# Fitting an antibody to a mixed surface on an ArsR family regulator

How do you cover exposed hydrophobic side chains when they sit among lysines, arginines and glutamates that are costly to strip of water? That is the problem posed by this site on an ArsR family transcriptional regulator from Verrucomicrobiota. The structures and binding effects described here are inferred by computation, not observed in experiments.

Target: MDLIQIYQCLCDRTRLRIVNLLTHGPLCVCHFQQILDIPQAKVSQHLAYLRKHEMVETTRKGTWIIYSLPERPTRELEANLKCLQDCTASDKMFHEDLTRLSRIQKCSDWKEYCGPKSCC

Starting antibody Fv: VH: EVQLVQSGAEVKKPGASVKVSCKASGYTFTNGFIHWVRQAPGQGLEWIGYIYLGNGDTTYRRKFQGRVTMTADTSTSTVYMELSSLRSEDTAVYYCARGGRRPDLLENMIYWGQGTLVTVSS VL: DVQVTQSPSSLSASVGDRVTITCRSSQSLLDSYGDNYLSWYLHKPGKAPQLLIYEASNRASGVPDRFSGSGSGTDFTLTISSLQPEDFATYYCQQTRNTPYTFGQGTKVEIK

A model of the two together, with the target as the first chain:
Amino acid sequence: MDLIQIYQCLCDRTRLRIVNLLTHGPLCVCHFQQILDIPQAKVSQHLAYLRKHEMVETTRKGTWIIYSLPERPTRELEANLKCLQDCTASDKMFHEDLTRLSRIQKCSDWKEYCGPKSCC
Amino acid sequence: EVQLVQSGAEVKKPGASVKVSCKASGYTFTNGFIHWVRQAPGQGLEWIGYIYLGNGDTTYRRKFQGRVTMTADTSTSTVYMELSSLRSEDTAVYYCARGGRRPDLLENMIYWGQGTLVTVSS
Amino acid sequence: DVQVTQSPSSLSASVGDRVTITCRSSQSLLDSYGDNYLSWYLHKPGKAPQLLIYEASNRASGVPDRFSGSGSGTDFTLTISSLQPEDFATYYCQQTRNTPYTFGQGTKVEIK
């Protein structure tokens, strides 16, 4: 994954929010829909774009598709993820996203991935 | 590459405390489980507990409850395990370990520190 | 607490042998999605443990094909199809279904 592809993936407000949430753990489509407050089809389009460019990976659990950041990112990707982490620390929009995430992550059994009990 | 580098060996007297550090590099320090595992001489592996970096939650094995404290410092990408009221039975090699980013690897121990020998002797 | 018990506690084998180690859990390690929370580790003195198998049957990255895991629920097996010189070590199963994440007592595989 080259630097141009990374910036193409990150040059969108919704995709930046998705990637920032994924730095805090794996999530499924319904978690993004719930946090970002946008239609599921729009979320799915952005996730498909990120997956096509290898910015995210998928894991199947039962009938659910769970998205996560690459296990072995390139040097360039890891540097940009750190930049995102550092730059979002003072941003209100990303703080609100993480607040909504923390409410979802209150599940007592995260191994069940909060699927049927939470939103998927 | 992902690396976990632990602080050096320690020699302590019974009743003292020890604080072992585990510094992560080559991986964004944002989420995951950091486990602590020990092995006393001639014994098997023993899970001590974990800290979940996503929300700071800790879980300790009952035998260590009240004697162990795990903390994280995100600014230095470092996790600490402090064990108090040391006994000779606490002589062991202490390891930190973390899982991956994928849901099927989160609680597994893929990346290991080099180990820290803690010796408790009078 | 969930206990996991390995069998045998030790074994002697020669290079090229097929080795099997069993792990039995006091409770089912299955989740509601059909995944088993049982892992296998290799440990040599003076070195950190190494993850071999996760979710009962998945090989970790870089683990040779001669290692395989099988089983479900409460009964699990690690198989080494053709033992190599570097495989003489102690093997541990660990359950990660419920805290505390308990290890088995270990199986020492020694040169015959």

Numbering runs sequentially along each chain, without an antibody scheme. Binder residues are labelled heavy or light, and unlabelled residues belong to the target. Each step edits the working design, meaning the best so far.

## CDR-H3 and the adjoining light chain

Step 1 pairs heavy G100H with heavy L106F in CDR-H3, and the modelled interface deteriorates sharply. Beforehand, heavy G100 grazes E71 and heavy L106 rests against P26 and W110. The variant cannot be placed reliably, so its contacts are unknown. Extra bulk may crowd the loop, but either edit could be responsible, and both are dropped.

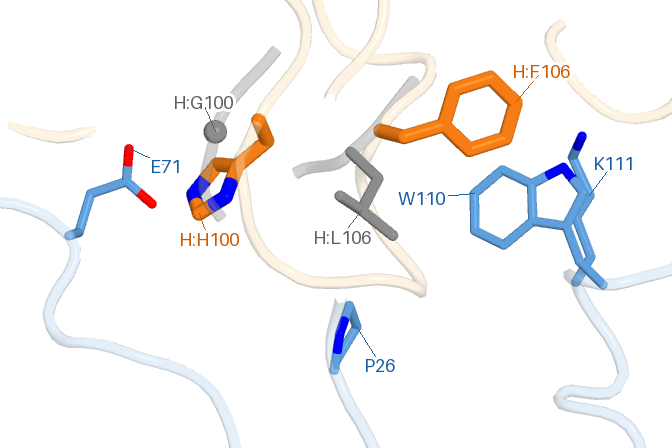
Heavy G100H and L106F are overlaid on the earlier pose, with old side chains gray, new ones orange, and target P26, E71 and W110 blue. These views use one predicted model apiece and draw its polar contacts as dashes; the text follows the consensus of the predictions, so the two can differ.

Step 2 makes light Y37D in CDR-L1 and light T96S in CDR-L3, which together are expected to enhance affinity. The tyrosine hydrogen-bonds to K61 and lies against K111, whereas the aspartate has no stable partner. The serine preserves the threonine's backbone hydrogen bond to K111. K61 swaps its salt bridge with light D31 for one with light E55. Added negative charge near two lysines may help, though the contacts leave this unsettled. Both edits are kept.

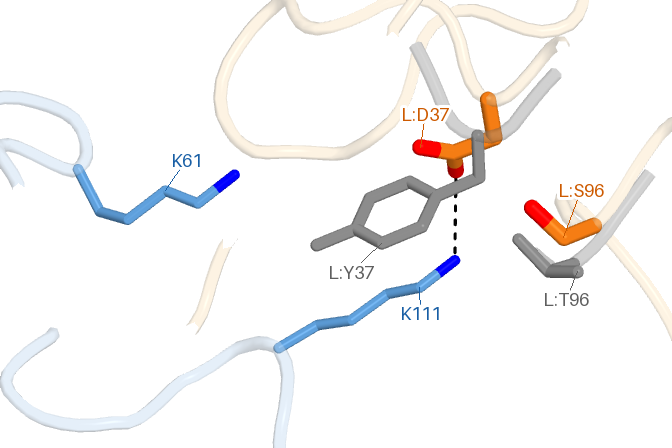
Light Y37D and T96S appear beside target K61 and K111.

Step 3, heavy P103G in CDR-H3, is expected to reduce affinity. The proline ring sits against P26, T59 and I66, which glycine hardly reaches. Lost nonpolar contact and a looser backbone are plausible costs, and a new hydrogen bond from light S32 to the K111 backbone does not compensate. Proline stays.

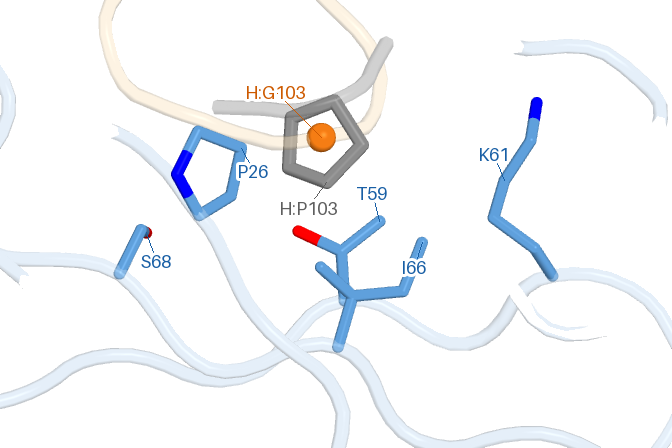
Heavy P103G is shown with target P26, T59 and I66.

## CDR-H1, CDR-L1 and the loop between them

In step 4, with heavy F29S in CDR-H1, heavy I110A in CDR-H3 and light Y33N in CDR-L1, the modelled interface deteriorates severely. In the working design, heavy F29 leans on H24 and heavy I110 just brushes E71 and R72. Light Y33 lies against K61 and E112 and hydrogen-bonds to the Y113 backbone. Shrinking all three leaves no dependable binding geometry, perhaps through lost contact or lost loop support. None is retained.

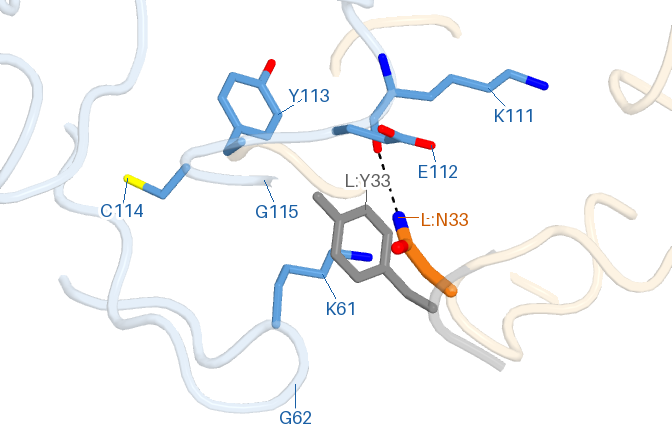
Light Y33N is shown near target K61, E112 and Y113.

Step 5 combines heavy F29Y, heavy P103I and light Y33N, and is expected to reduce affinity greatly. The replaced residues cover H24, the P26/T59/I66 patch and the K61/E112 edge, respectively. The variant's placement is too uncertain to say what becomes of these contacts, and the set is discarded.

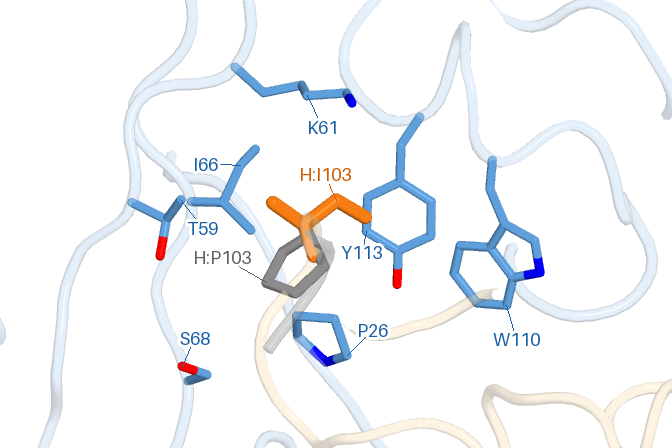
Heavy P103I is drawn among target P26, T59, I66 and W110.

Step 6 tries heavy P103I, heavy I110P and light Y33D, and again the modelled interface deteriorates badly. No trustworthy complex emerges, so the working design stands. Heavy I110 contributes little direct contact, but proline there could distort CDR-H3. Steps 4 to 6 all remove light Y33, suggesting that its ring and backbone-directed hydrogen bond matter, although its companions could also be at fault.

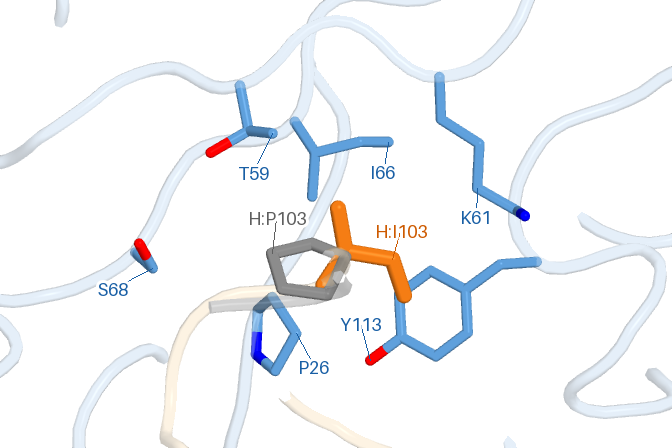
Heavy P103I appears with target P26, T59, K61 and I66.

## The heavy-chain face

Step 7 introduces heavy Y27K in CDR-H1 and heavy E107I in CDR-H3, leaving predicted affinity about unchanged. The tyrosine's packing against T23, L69, L81 and Q85 gives way to a lysine that touches E78 and engages E71 through a salt bridge and a hydrogen bond to its backbone. The isoleucine keeps the glutamate's contact with W110 but forfeits its salt bridge to K111. Gains and losses seem to cancel, and neither edit is kept.

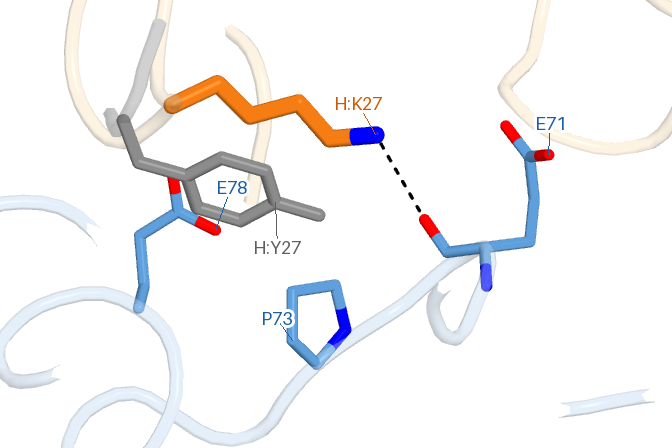
Heavy Y27K is shown by target E71, P73 and E78, with the old binder overlaid on the new pose.

With heavy F29L and T30I in CDR-H1, the modelled interface improves in step 8. Both old residues contact H24, the phenylalanine by packing and the threonine by a hydrogen bond. Afterwards the leucine has no consistent partner, while the isoleucine meets Q85. Heavy T28 gains a hydrogen bond to E78, and heavy R101 gains one to the P70 backbone, so the benefit may come from the loops resettling. Both edits carry forward.

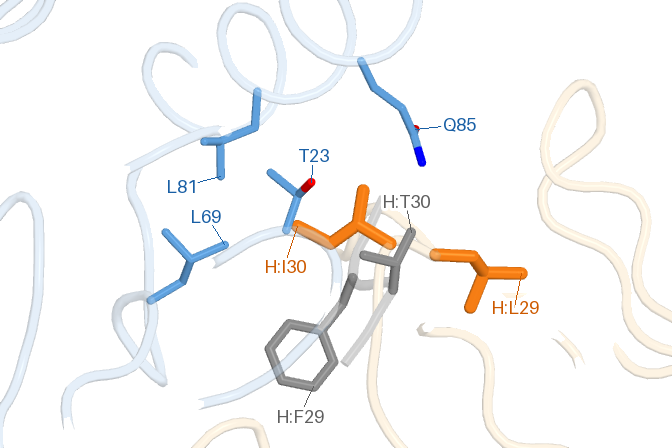
Heavy F29L and T30I appear near target T23, L81 and Q85, with the old binder overlaid on the new pose.

Step 9 brings heavy Y52W in CDR-H2, heavy G100E in CDR-H3 and light Y101I in CDR-L3, a set expected to reduce affinity. Tryptophan touches G25 but loses the tyrosine's hydrogen bond to the H24 backbone. The new glutamate presses a negative charge against E71, while light position 101 makes no lasting contact either way. Heavy R101 also loses its salt bridge to E78, and heavy R102 its backbone hydrogen bond to E71. Repulsion is a reasonable suspect, though it is not tested alone. All three edits are dropped.

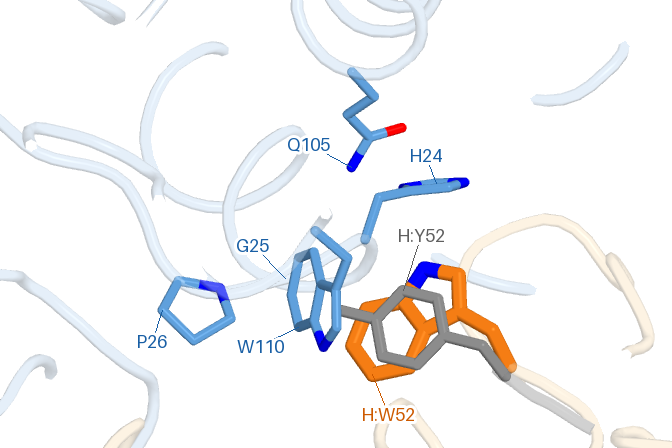
Heavy Y52W is drawn beside target H24, G25 and W110.

## Around the CDR-H3 tip

Step 10, heavy P103Y with light A60L in CDR-L2, leaves the modelled interface about as good as before. Tyrosine retains P26 and I66, gives up T59, reaches K61 and Y113, and hydrogen-bonds to the W110 backbone. Light position 60 has no regular partner before or after. Packing is lost between heavy R101 and L69 and between light Y33 and K111, which may offset the gains. The working design is unchanged.

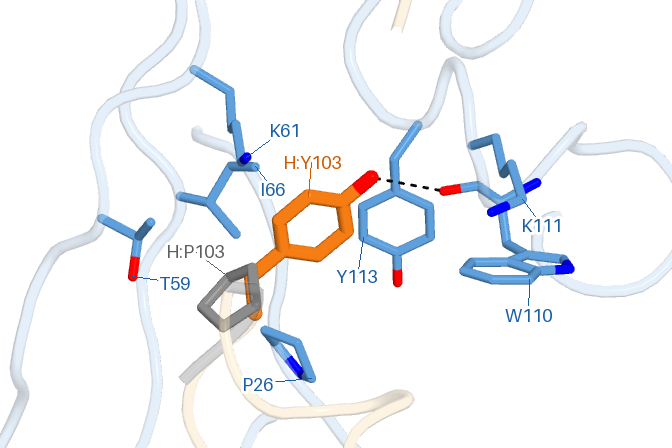
Heavy P103Y is shown with target P26, K61, I66, W110 and Y113.

Step 11 makes heavy P103I alone, and it is expected to enhance affinity. Isoleucine holds the proline's contacts with P26, T59 and I66 and extends to K61 and W110. A branched aliphatic side chain apparently fills this patch more completely, and the edit is adopted. Its presence in steps 5 and 6 shows why a poor combination should not condemn each of its members.

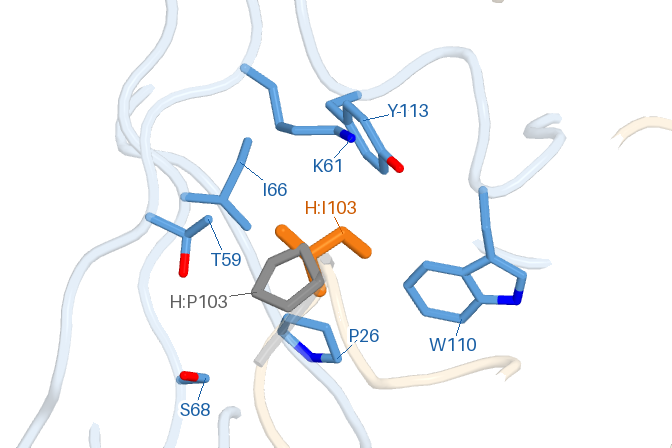
Heavy P103I appears amid target P26, T59, K61, I66 and W110.

## The rim and its neighbouring loops

Heavy G54R in CDR-H2 and heavy L105F in CDR-H3 make up step 12, where the modelled interface deteriorates markedly. The glycine only skims H24, whereas arginine reaches L101 and hydrogen-bonds to Q105. Phenylalanine rests on E71, as leucine does. Nearby contacts reshuffle: the hydrogen bond to the H24 backbone passes from heavy Y52 to heavy N31, and CDR-H1 loses some packing on T23 and K82. These shifts do not readily explain so large a decline. Neither edit survives.

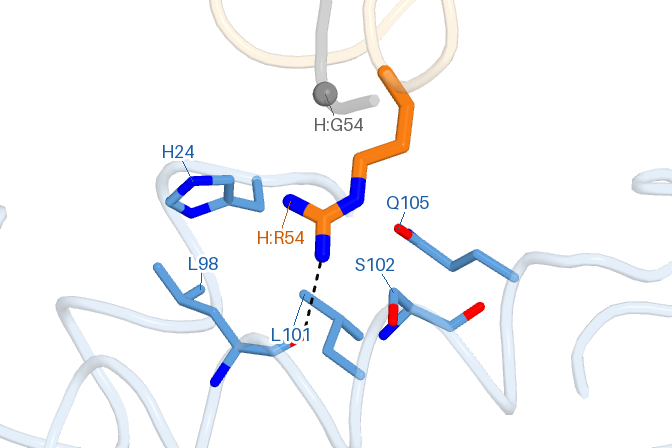
Heavy G54R is shown near target H24, L101 and Q105.

Step 13 couples heavy I30T in CDR-H1 with heavy D104Y in CDR-H3 and is expected to reduce affinity steeply. In the working design, the isoleucine contacts T23 and Q85 and the aspartate contacts T59. The variant has no credible docked arrangement. Because earlier designs tolerate threonine at heavy position 30, the bulky tyrosine is the likelier cause, though those designs differ elsewhere. Both are set aside.

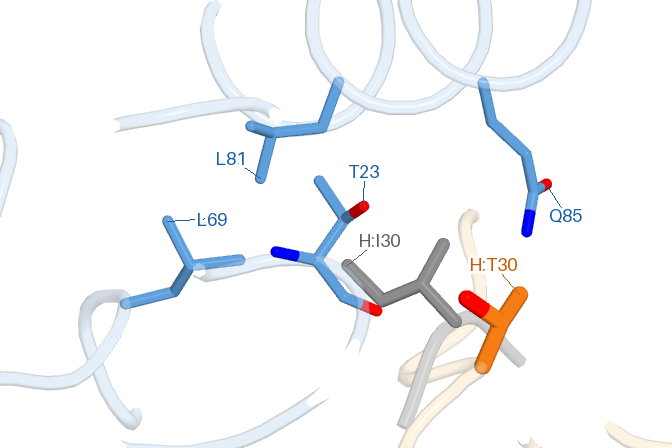
Heavy I30T is overlaid on the earlier pose beside target T23, L81 and Q85.

Step 14 makes heavy N31Q in CDR-H1 with light S32W and D37E in CDR-L1, and the modelled interface improves. Glutamine keeps the asparagine's contact with T23 and trades H24 packing for a hydrogen bond to the L22 backbone. Like the serine, tryptophan bonds to the K111 backbone, doing so through its own main chain, and it adds packing across E112, G115 and P116. Glutamate stays against K111 without the salt bridge that light D37 has by now acquired. Heavy L29 also settles against T23 and L81, while heavy I30 leaves Q85. Broader coverage at both edges may explain the gain, and all three edits are kept.

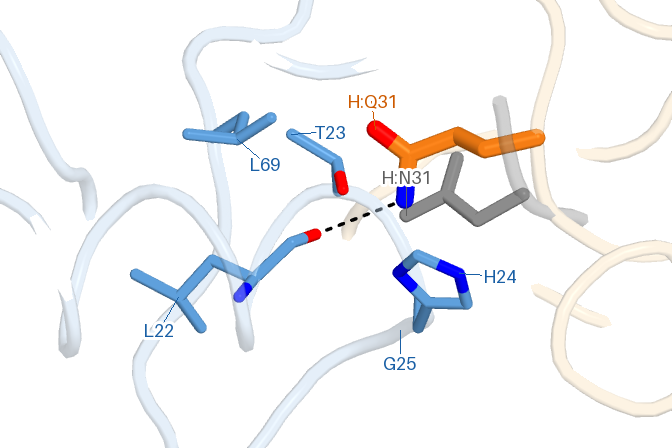
Heavy N31Q is drawn with target L22, T23 and H24.

## The whole interface

The best design overall comes from step 14: VH: EVQLVQSGAEVKKPGASVKVSCKASGYTLIQGFIHWVRQAPGQGLEWIGYIYLGNGDTTYRRKFQGRVTMTADTSTSTVYMELSSLRSEDTAVYYCARGGRRIDLLENMIYWGQGTLVTVSS VL: DVQVTQSPSSLSASVGDRVTITCRSSQSLLDWYGDNELSWYLHKPGKAPQLLIYEASNRASGVPDRFSGSGSGTDFTLTISSLQPEDFATYYCQQSRNTPYTFGQGTKVEIK

It carries heavy F29L, T30I, N31Q and P103I with light S32W, Y37E and T96S, which together are expected to enhance affinity greatly over the start.

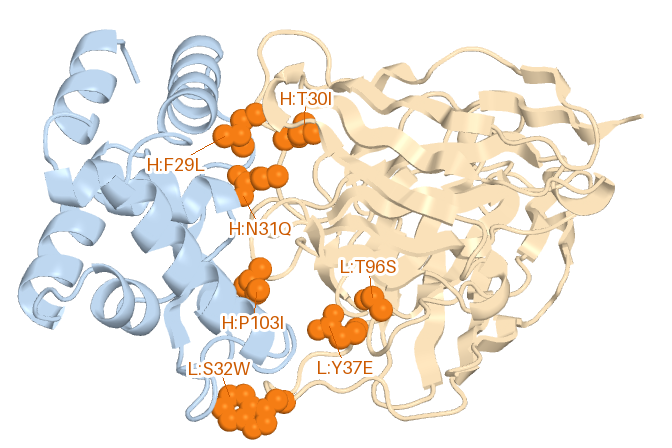
The final complex shows the target in pale blue, the binder in pale orange and the altered side chains as orange spheres.

The predictions favor a hydrophobic centre, with heavy I103 and L106 against P26 and W110, and heavy F33 and Y52 also meeting W110. The clearest evidence is at heavy position 103, where isoleucine outperforms proline and glycine falls short of both.

Around that centre, they favor complementary charges: heavy R101 for E78, heavy E107 for K111, and light D31, D35 and E55 for K61. At the edges, the preferred design has aromatics at light positions 32 and 33 along the target's C-terminal loop, an aliphatic residue at heavy 29 and a hydrogen-bonding amide at heavy 31, though these preferences rest on combined edits.

With the same caution, the predictions argue against small polar replacements for light Y33, an acid beside E71, and added bulk at heavy positions 54, 100 and 104 to 106.